# Mutating a minibinder against a DUF4871 domain-containing protein

The target is a DUF4871 domain-containing protein from Bacillaceae.

Target sequence: MSGCFSEETKDEKAQFVMQNDDSPSYVSEADLKNIDWEKTVTKIGTNGNNDIFGNPNKVGYVGPDLHAKKIDKWLWHFFGKAEGKLTVVAYHQETSMKKPLLTSGYTRDFSGGAMNGADATMPSNVSLPSSGKWALLVYIDEQLFDTLVISVKNKVTE

Starting binder sequence: QYTLEEYIYLLHQFSKKNPKNDKFTEKSLEKYLKKKTGTKGKLSSTAKKAIKFMNKYLKEEAELLRKRRRRQ

The predicted pose of the binder on its target:
Amino acid sequence: MSGCFSEETKDEKAQFVMQNDDSPSYVSEADLKNIDWEKTVTKIGTNGNNDIFGNPNKVGYVGPDLHAKKIDKWLWHFFGKAEGKLTVVAYHQETSMKKPLLTSGYTRDFSGGAMNGADATMPSNVSLPSSGKWALLVYIDEQLFDTLVISVKNKVTE
Amino acid sequence: QYTLEEYIYLLHQFSKKNPKNDKFTEKSLEKYLKKKTGTKGKLSSTAKKAIKFMNKYLKEEAELLRKRRRRQ
Repeated sequence: MSGCFSEETKDEKAQFVMQNDDSPSYVSEADLKNIDWEKTVTKIGTNGNNDIFGNPNKVGYVGPDLHAKKIDKWLWHFFGKAEGKLTVVAYHQETSMKKPLLTSGYTRDFSGGAMNGADATMPSNVSLPSSGKWALLVYIDEQLFDTLVISVKNKVTE
Repeated sequence: QYTLEEYIYLLHQFSKKNPKNDKFTEKSLEKYLKKKTGTKGKLSSTAKKAIKFMNKYLKEEAELLRKRRRRQ
């Protein structure tokens, strides 16, 4: 029997919503509302010939600009954290879609590999499905640590 | 000669060849670094640190991807 209320109706909207929103429960509406969409990542340092982009003293990465549906590899840099449980929730400005940035899923542990003034680094494959502005909500140990705003380019066609 | 970061970046580029399956070993990463850097002899301790660091994450990523495929 379908519920009399929309939250219990057939097959059900709650079940359907769970399949479409698999983001971690600690992503709050305040985190989403506090995104500064105009504060895009900047160059925060260099490693000889490799530029580090991100926000000063929090989160940076070495890696290319992203293109829709293309897998690239970023080397994350964490300032002020030598280890932790990293979760990255990508939030799409145009569609309000939430996606994992890491191709392995939302969350990975990191420790060590200090370099470039960062207390830890972590390589990962990254990908996003569509172009436009995305906010990368970076949680460490389930607490919002930084928010990176990036622009993802259109899919490269050959 | 090369920094830890430069070695990690080179191995990072090599890893793109098989992002879904981890067929990389410490020996294959070593072979790649020797070829890419023109090193004829033994790799430096810095290069070996990069290999161990990268190999750890490549193996972990492959396992996580394998677990996701099993759930689908």

All structures and outcomes below are computed rather than measured, so they are plausible but unverified predictions.

## Round 1: Glu61Thr

Is Glu61Thr predicted to improve recognition of the target? No, predicted recognition is far worse than for the starting design, which remains the baseline, meaning the best design so far.

Glu61, in the binder's third helix, forms a salt bridge with the target's Lys73 and hydrogen bonds to Asn125, including its backbone. Threonine is short and uncharged, so it probably cannot span these two strand residues. The variant has no reliable placement on the target.

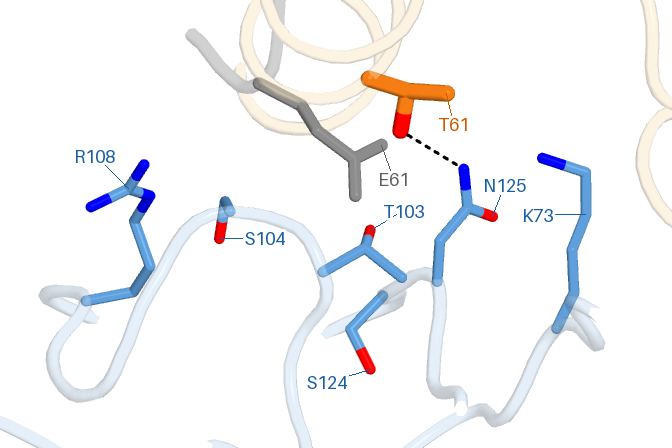
Glu61Thr near the target's Lys73 and Asn125, with the old side chain in gray, the new one in orange and target residues in blue. Only one of the repeated predictions is pictured each time, with dashes for its possible hydrogen bonds; the text counts only contacts that most of the models share.

## Round 2: Glu61Ser

Give a verdict on Glu61Ser: tighter, looser or unchanged predicted binding? Much looser, and the baseline stands.

Again the model cannot settle on how the binder sits. Serine offers a hydroxyl without threonine's methyl group, so that extra bulk is unlikely to be the trouble. Both residues lack the reach and charge with which glutamate engages the target's Lys73 and Asn125.

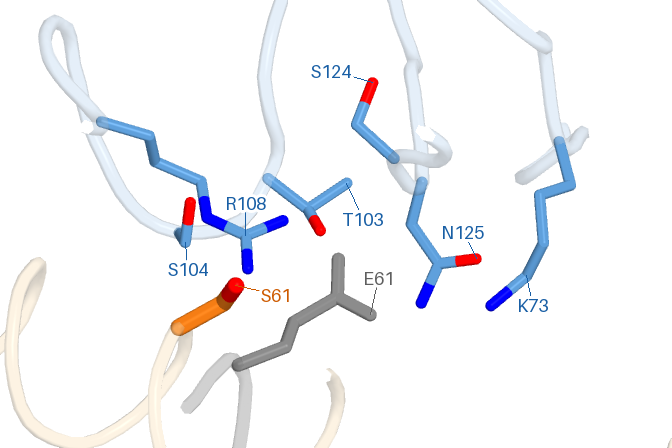
Glu61Ser laid onto the earlier design's pose, near the target's Lys73 and Asn125.

## Round 3: Glu61Gln

Is Glu61Gln bad news for the binder's predicted affinity? Yes, very bad news, and Glu61 stays.

Glutamine matches glutamate's length and can form hydrogen bonds, yet it also leaves the binder's position uncertain. What it cannot form is a salt bridge with the target's Lys73. This close comparison suggests that the negative charge itself matters.

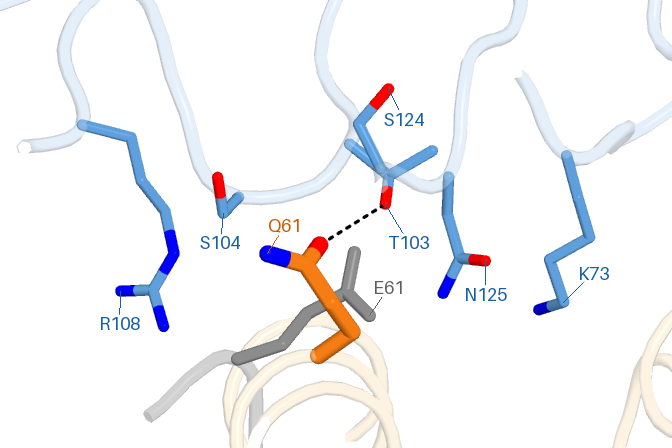
Glu61Gln with the target's Lys73, Arg108 and Asn125.

## Round 4: Ile8Leu

Is the Ile8Leu variant predicted to bind better than the baseline, worse, or the same? Worse, so it is dropped.

Ile8, in the binder's first helix, rests against Leu75 on a target strand. Leucine instead touches Met115, in a target loop. The two side chains are equally large and both hydrophobic, but they branch at different carbons, so isoleucine's shape may be what fits against Leu75.

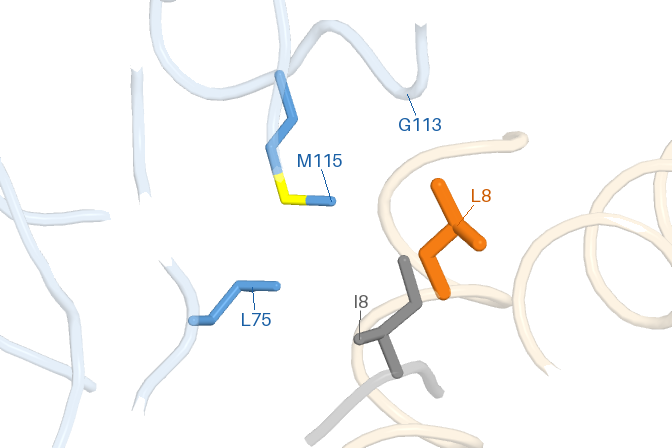
Ile8Leu among the target's Leu75, Gly113 and Met115.

## Round 5: Ile8Glu

Does Ile8Glu improve recognition of the target in the model? No, predicted recognition worsens, and Ile8 is kept.

Glutamate also trades the target's Leu75 for Met115, and elsewhere the binder's Glu61 loses a hydrogen bond to Asn125. A carboxylate is generally costly to bury among nonpolar side chains. Since uncharged leucine also does worse, however, the lost fit against Leu75 is the likelier common cause.

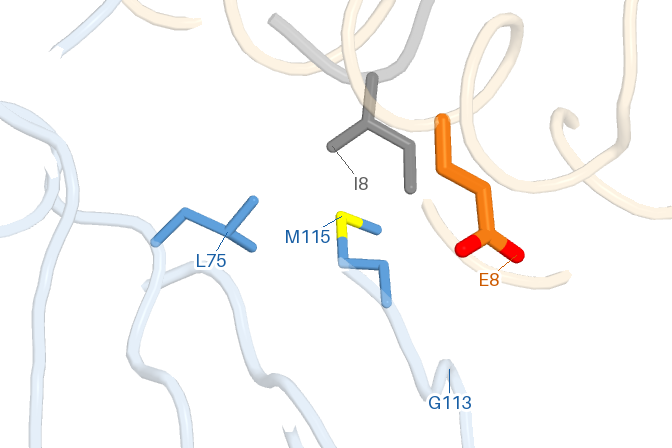
Ile8Glu beside the target's Leu75, Gly113 and Met115.

## Round 6: Leu64Tyr

Should Leu64Tyr make predicted binding tighter, looser or no different? Looser, and the baseline is unchanged.

Leu64, in the binder's third helix, lies against the target's Ser104 and Arg108. Tyrosine still meets Ser104 and also reaches Thr103 in the same loop, but it no longer touches Arg108. The large, rigid ring may simply fit this spot less comfortably.

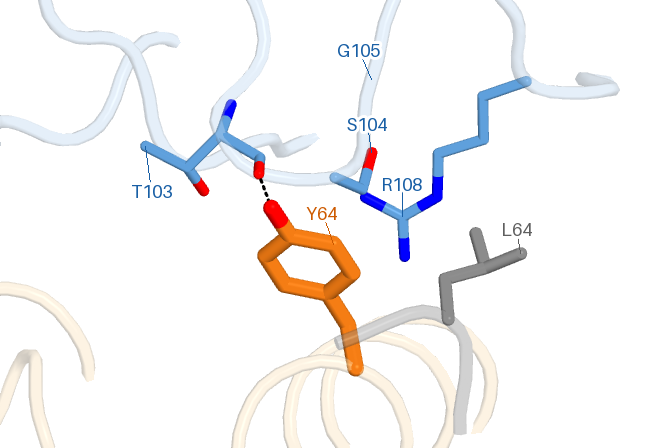
Leu64Tyr with the target's Thr103, Ser104, Gly105 and Arg108.

## Round 7: Arg68Ile

Would Arg68Ile be bad news for predicted binding? Yes, it is bad news, and Arg68 remains.

From late in the binder's third helix, Arg68 hydrogen bonds to the backbone of the target's Thr103 and brushes Ser104. Isoleucine makes no lasting contact with the target. It is shorter and has no side-chain hydrogen-bond donor, which probably leaves this loop out of reach.

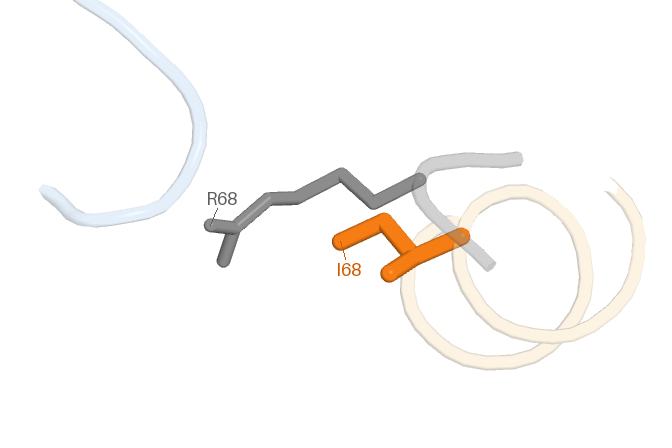
Arg68Ile, with the old binder laid onto the new pose and no target residue close enough to draw.

## Round 8: Phe53Glu

Does the Phe53Glu variant come out better, worse or the same as the baseline in predicted binding? Far worse, so it is discarded.

Phe53, in the binder's third helix, lays its ring against the target's Gly113 and Pro123. With glutamate there, no dependable binding arrangement emerges. Glycine leaves its backbone exposed and proline presents a nonpolar ring, a surface that plausibly suits a flat side chain better than a flexible, charged one.

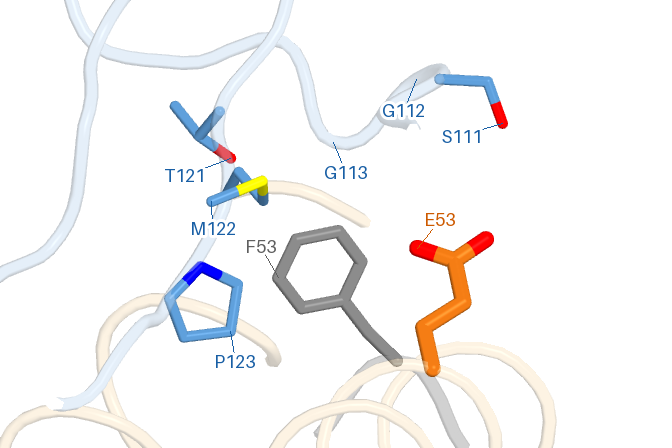
Phe53Glu near the target's Gly112, Gly113, Thr121 and Pro123.

## Round 9: Ser15Thr

Is Ser15Thr expected to confer better recognition of the target? Yes, predicted recognition improves greatly, and this variant becomes the baseline.

Ser15, in the binder's first helix, hydrogen bonds to the target's Lys73. Threonine nestles against that lysine instead. Elsewhere, the binder's His12 gains a hydrogen bond to the backbone of Val62, and its Lys20 meets Ile71. The added methyl group may suit the nonpolar stem of Lys73 and help seat the helix, so giving up a hydrogen bond need not be a net loss.

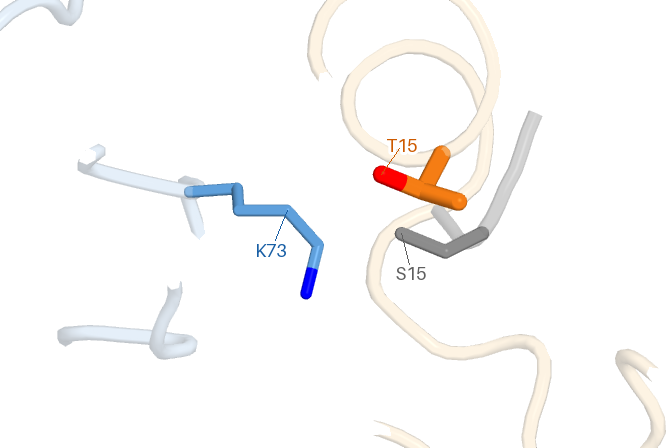
Ser15Thr beside the target's Lys73.

## Round 10: Phe53His

What is the verdict on Phe53His: is binding predicted to be tighter, looser or the same? Tighter, and His53 joins Thr15 in the baseline.

Phe53 at this point touches the target's Gly112, Gly113 and Pro123. Histidine leaves Pro123 but stays against both glycines, and it hydrogen bonds to Thr121, including the backbone. The binder's Glu5 also gains contact with Asn116, and its Met54 with Leu75. Histidine seems to keep the advantage of a flat ring while adding nitrogens that can pair with the neighboring strand.

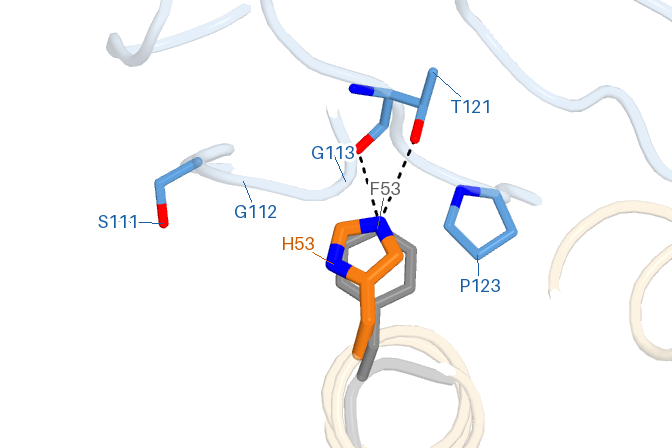
Phe53His with the target's Gly112, Gly113, Thr121 and Pro123.

## Round 11: Gln13Met

Does Gln13Met spell bad news for modelled affinity? Yes, very bad news, so Gln13 is retained.

Gln13, in the binder's first helix, hydrogen bonds to Asn50 on a target strand. Methionine still touches Asn50 but has no amide with which to pair. The binder's Glu5 also loses its hydrogen bond to Asn47. Mere contact apparently cannot replace polar pairing here.

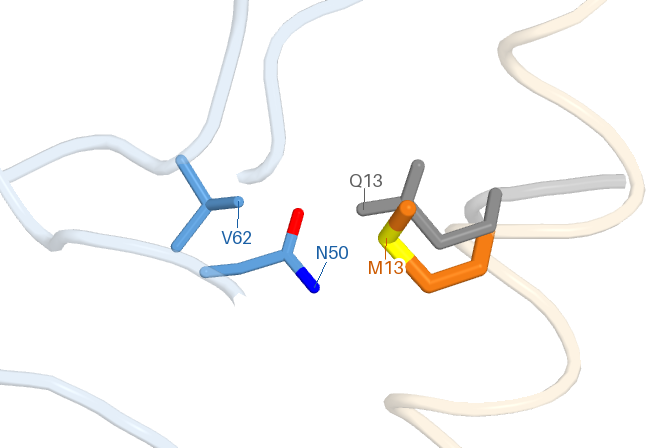
Gln13Met near the target's Asn50 and Val62.

## Round 12: His53Gln

Compared with the baseline, is His53Gln predicted to bind better, worse or the same? Far worse, and His53 stays.

The binder's His53 covers the target's Gly112 and Gly113 while bonding to Thr121. Glutamine could in principle form similar hydrogen bonds, yet the model finds no convincing fit for the variant. Both glutamine and glutamate fare far worse than the ring they replace, suggesting that a flat, rigid shape is the first requirement.

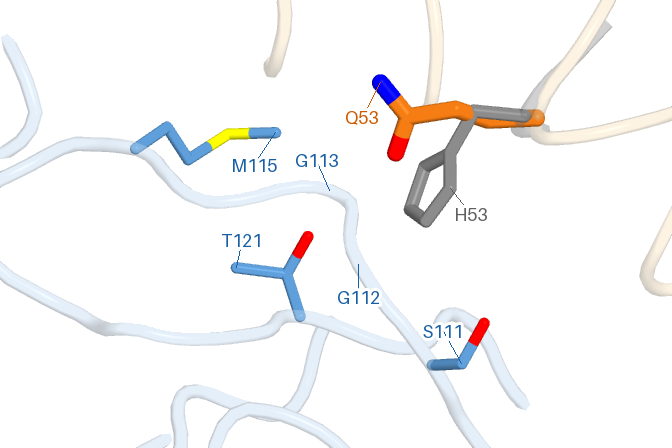
His53Gln near the target's Gly112, Gly113 and Thr121.

## Round 13: Glu5Leu

Does Glu5Leu give improved recognition of the target in the prediction? Yes, computed recognition improves, and Leu5 is carried forward with Thr15 and His53.

Glu5, early in the binder's first helix, hydrogen bonds to the target's Asn47 and Asn116 and touches Met115. Leucine gives up those bonds and sits against His77 and Met115.

Neighboring contacts shift as well. The binder's Thr3 now meets Met115 while Ile8 and Tyr9 leave it, Leu4 and Ile8 reach Gly113, and His53 loses touch with Gly112. Nonpolar contact with Met115 and the ring of His77 may be worth more than hydrogen bonds that compete with water.

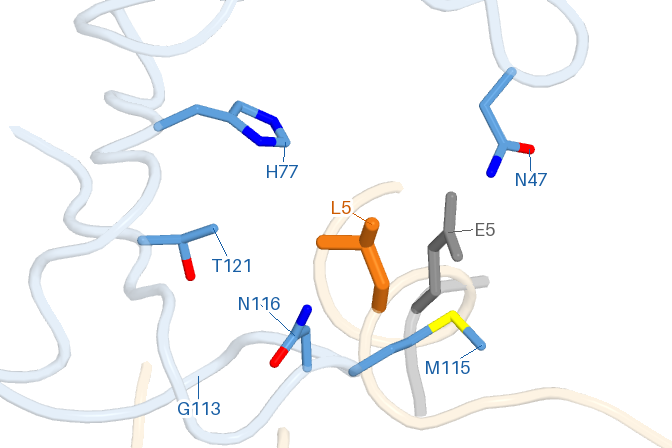
Glu5Leu among the target's Asn47, His77, Met115 and Asn116.

## Round 14: Ile8His

Tighter, looser or the same: how is Ile8His predicted to bind? Much more loosely, so the baseline holds.

The binder's Ile8 now lies against the target's Leu75 and Gly113. Histidine leaves both and hydrogen bonds to Thr121. Within the binder, Leu5 gains contact with the target's Thr121, Tyr9 with Ile52 and Gln13 with Asn50. Meanwhile Tyr9 parts from His77, Lys16 from Lys73 and His53 from Gly113.

The new hydrogen bond seems to come at the price of a disturbed helix placement. Like leucine and glutamate before it, histidine gives up Leu75.

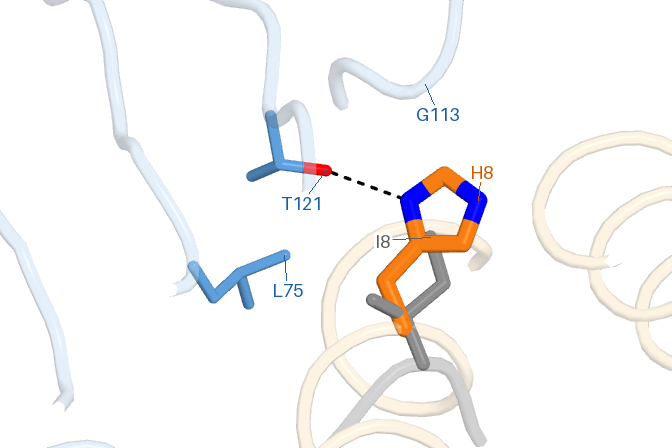
Ile8His with the target's Leu75, Gly113 and Thr121.

## Round 15: Glu61Arg

Is Glu61Arg bad news for expected binding? Yes, the predicted loss is large, and the mutation is rejected.

In the baseline, the binder's Glu61 still pairs with the target's Lys73 and bonds to the backbone of Asn125. With arginine, the binder's placement becomes unreliable. The salt bridge is no longer possible, and a positive charge would probably repel Lys73.

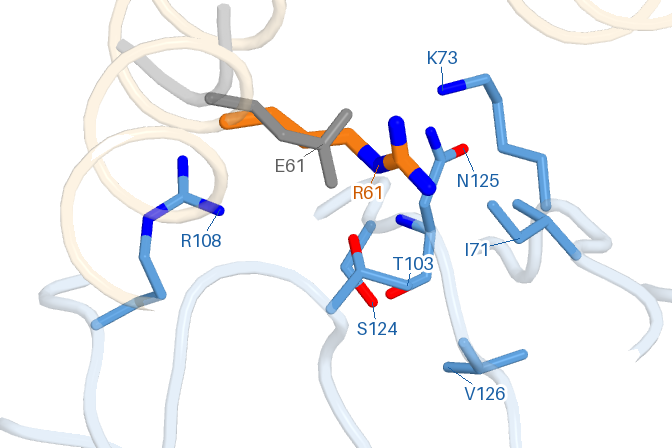
Glu61Arg laid onto the earlier design's pose, near the target's Lys73, Arg108 and Asn125.

## Round 16: Glu61Gln

Is Glu61Gln, now made alongside Leu5, Thr15 and His53, better, worse or the same as the baseline for predicted binding? Far worse, and Glu61 is kept.

As in round 3, the model cannot place the variant with any certainty. The gains elsewhere do not appear to make up for losing the charge that pairs with the target's Lys73.

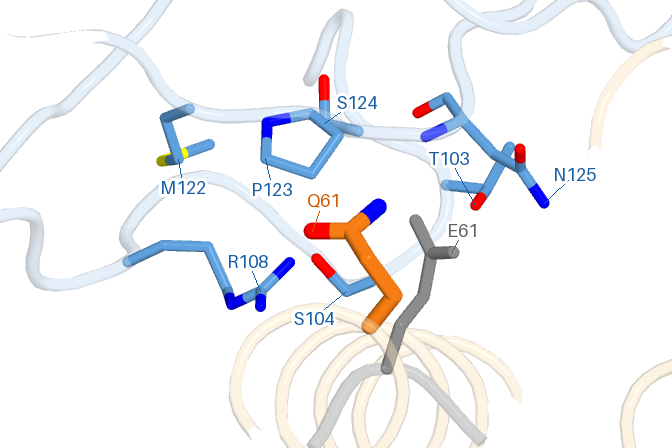
Glu61Gln laid onto the earlier design's pose, near the target's Arg108, Ser124 and Asn125.

## Round 17: Leu64Gln

Does the model expect Leu64Gln to improve recognition of the target? No, predicted recognition is about the same, and the baseline keeps Leu64.

In this baseline the binder's Leu64 touches only the target's Ser104, and glutamine does likewise. The binder's Tyr57 loses its backbone hydrogen bond to Arg108, with little apparent cost. Taken with the tyrosine result, this suggests that size matters more than polarity at position 64.

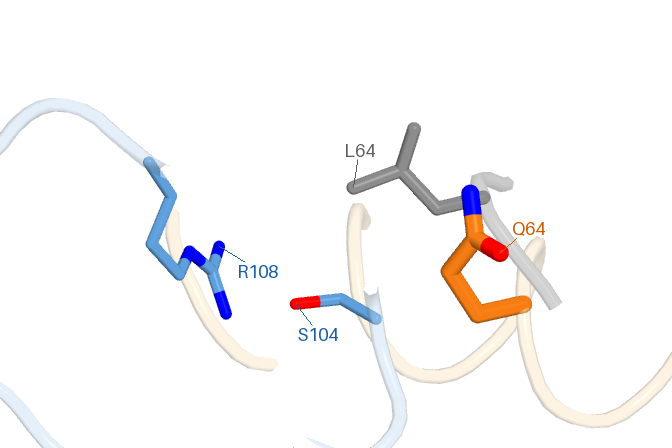
Leu64Gln beside the target's Ser104 and Arg108.

## Round 18: Lys16Arg

Give a verdict on Lys16Arg: is modelled binding tighter, looser or the same? Looser, so Lys16 stays.

Lys16, in the binder's first helix, lies against the target's Lys73, and arginine keeps both that contact and the positive charge. Farther away, the binder's Leu5 loses touch with His77. The bulkier side chain might nudge the helix, but the contacts do not clearly explain the decline.

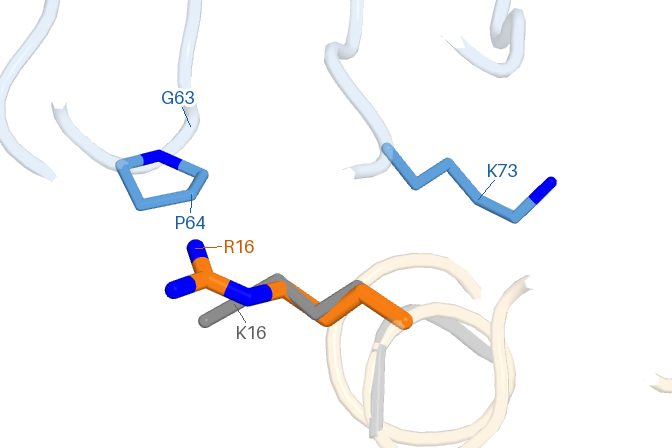
Lys16Arg near the target's Gly63, Pro64 and Lys73.

## The best design

The best design is the baseline from round 13, Glu5Leu/Ser15Thr/Phe53His. It is predicted to bind far better than the starting design, and its interface is modelled with confidence.

Final binder sequence: QYTLLEYIYLLHQFTKKNPKNDKFTEKSLEKYLKKKTGTKGKLSSTAKKAIKHMNKYLKEEAELLRKRRRRQ

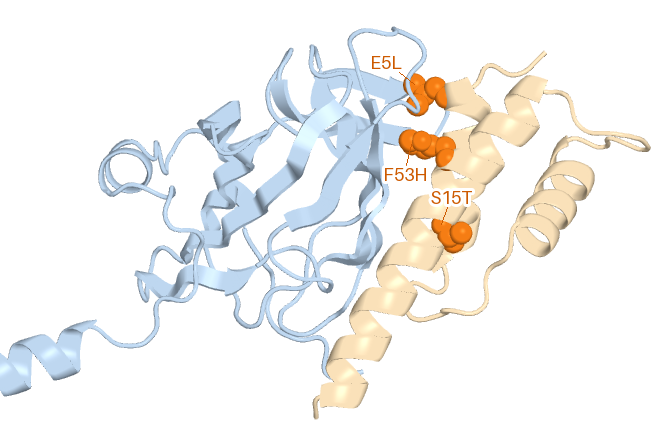
The whole final complex, with the target in pale blue, the binder in pale orange and the side chains that differ from the start as orange spheres.

## What this target wants from a binder

In the binder's third helix, the predictions favor glutamate at position 61, to pair with the target's Lys73 and Asn125. Position 53 prefers a flat ring against Gly113, with histidine doing best and also bonding to Thr121. Position 68 favors arginine, a long donor that reaches the backbone of Thr103, while position 64 accepts leucine or glutamine. The binder's Tyr57, against Phe110, Met122 and Pro123, and its Glu60, paired with Arg108, also belong to the interface but are untested.

In the first helix, the predictions favor leucine at position 5 against the target's His77 and Met115, and isoleucine at 8 against Leu75. They also favor glutamine at 13 to bond with Asn50, and threonine at 15 and lysine at 16 alongside Lys73. The binder's Tyr9 and His12 lie across the target's strands around Val62 and Leu75, and are likewise untested.

The predictions argue against removing or reversing the charge at binder position 61, losing the ring at 53, or giving up the amide at 13. They also disfavor a bulky ring at 64, a short nonpolar residue at 68, arginine at 16, and replacements at 8 that pull away from the target's Leu75.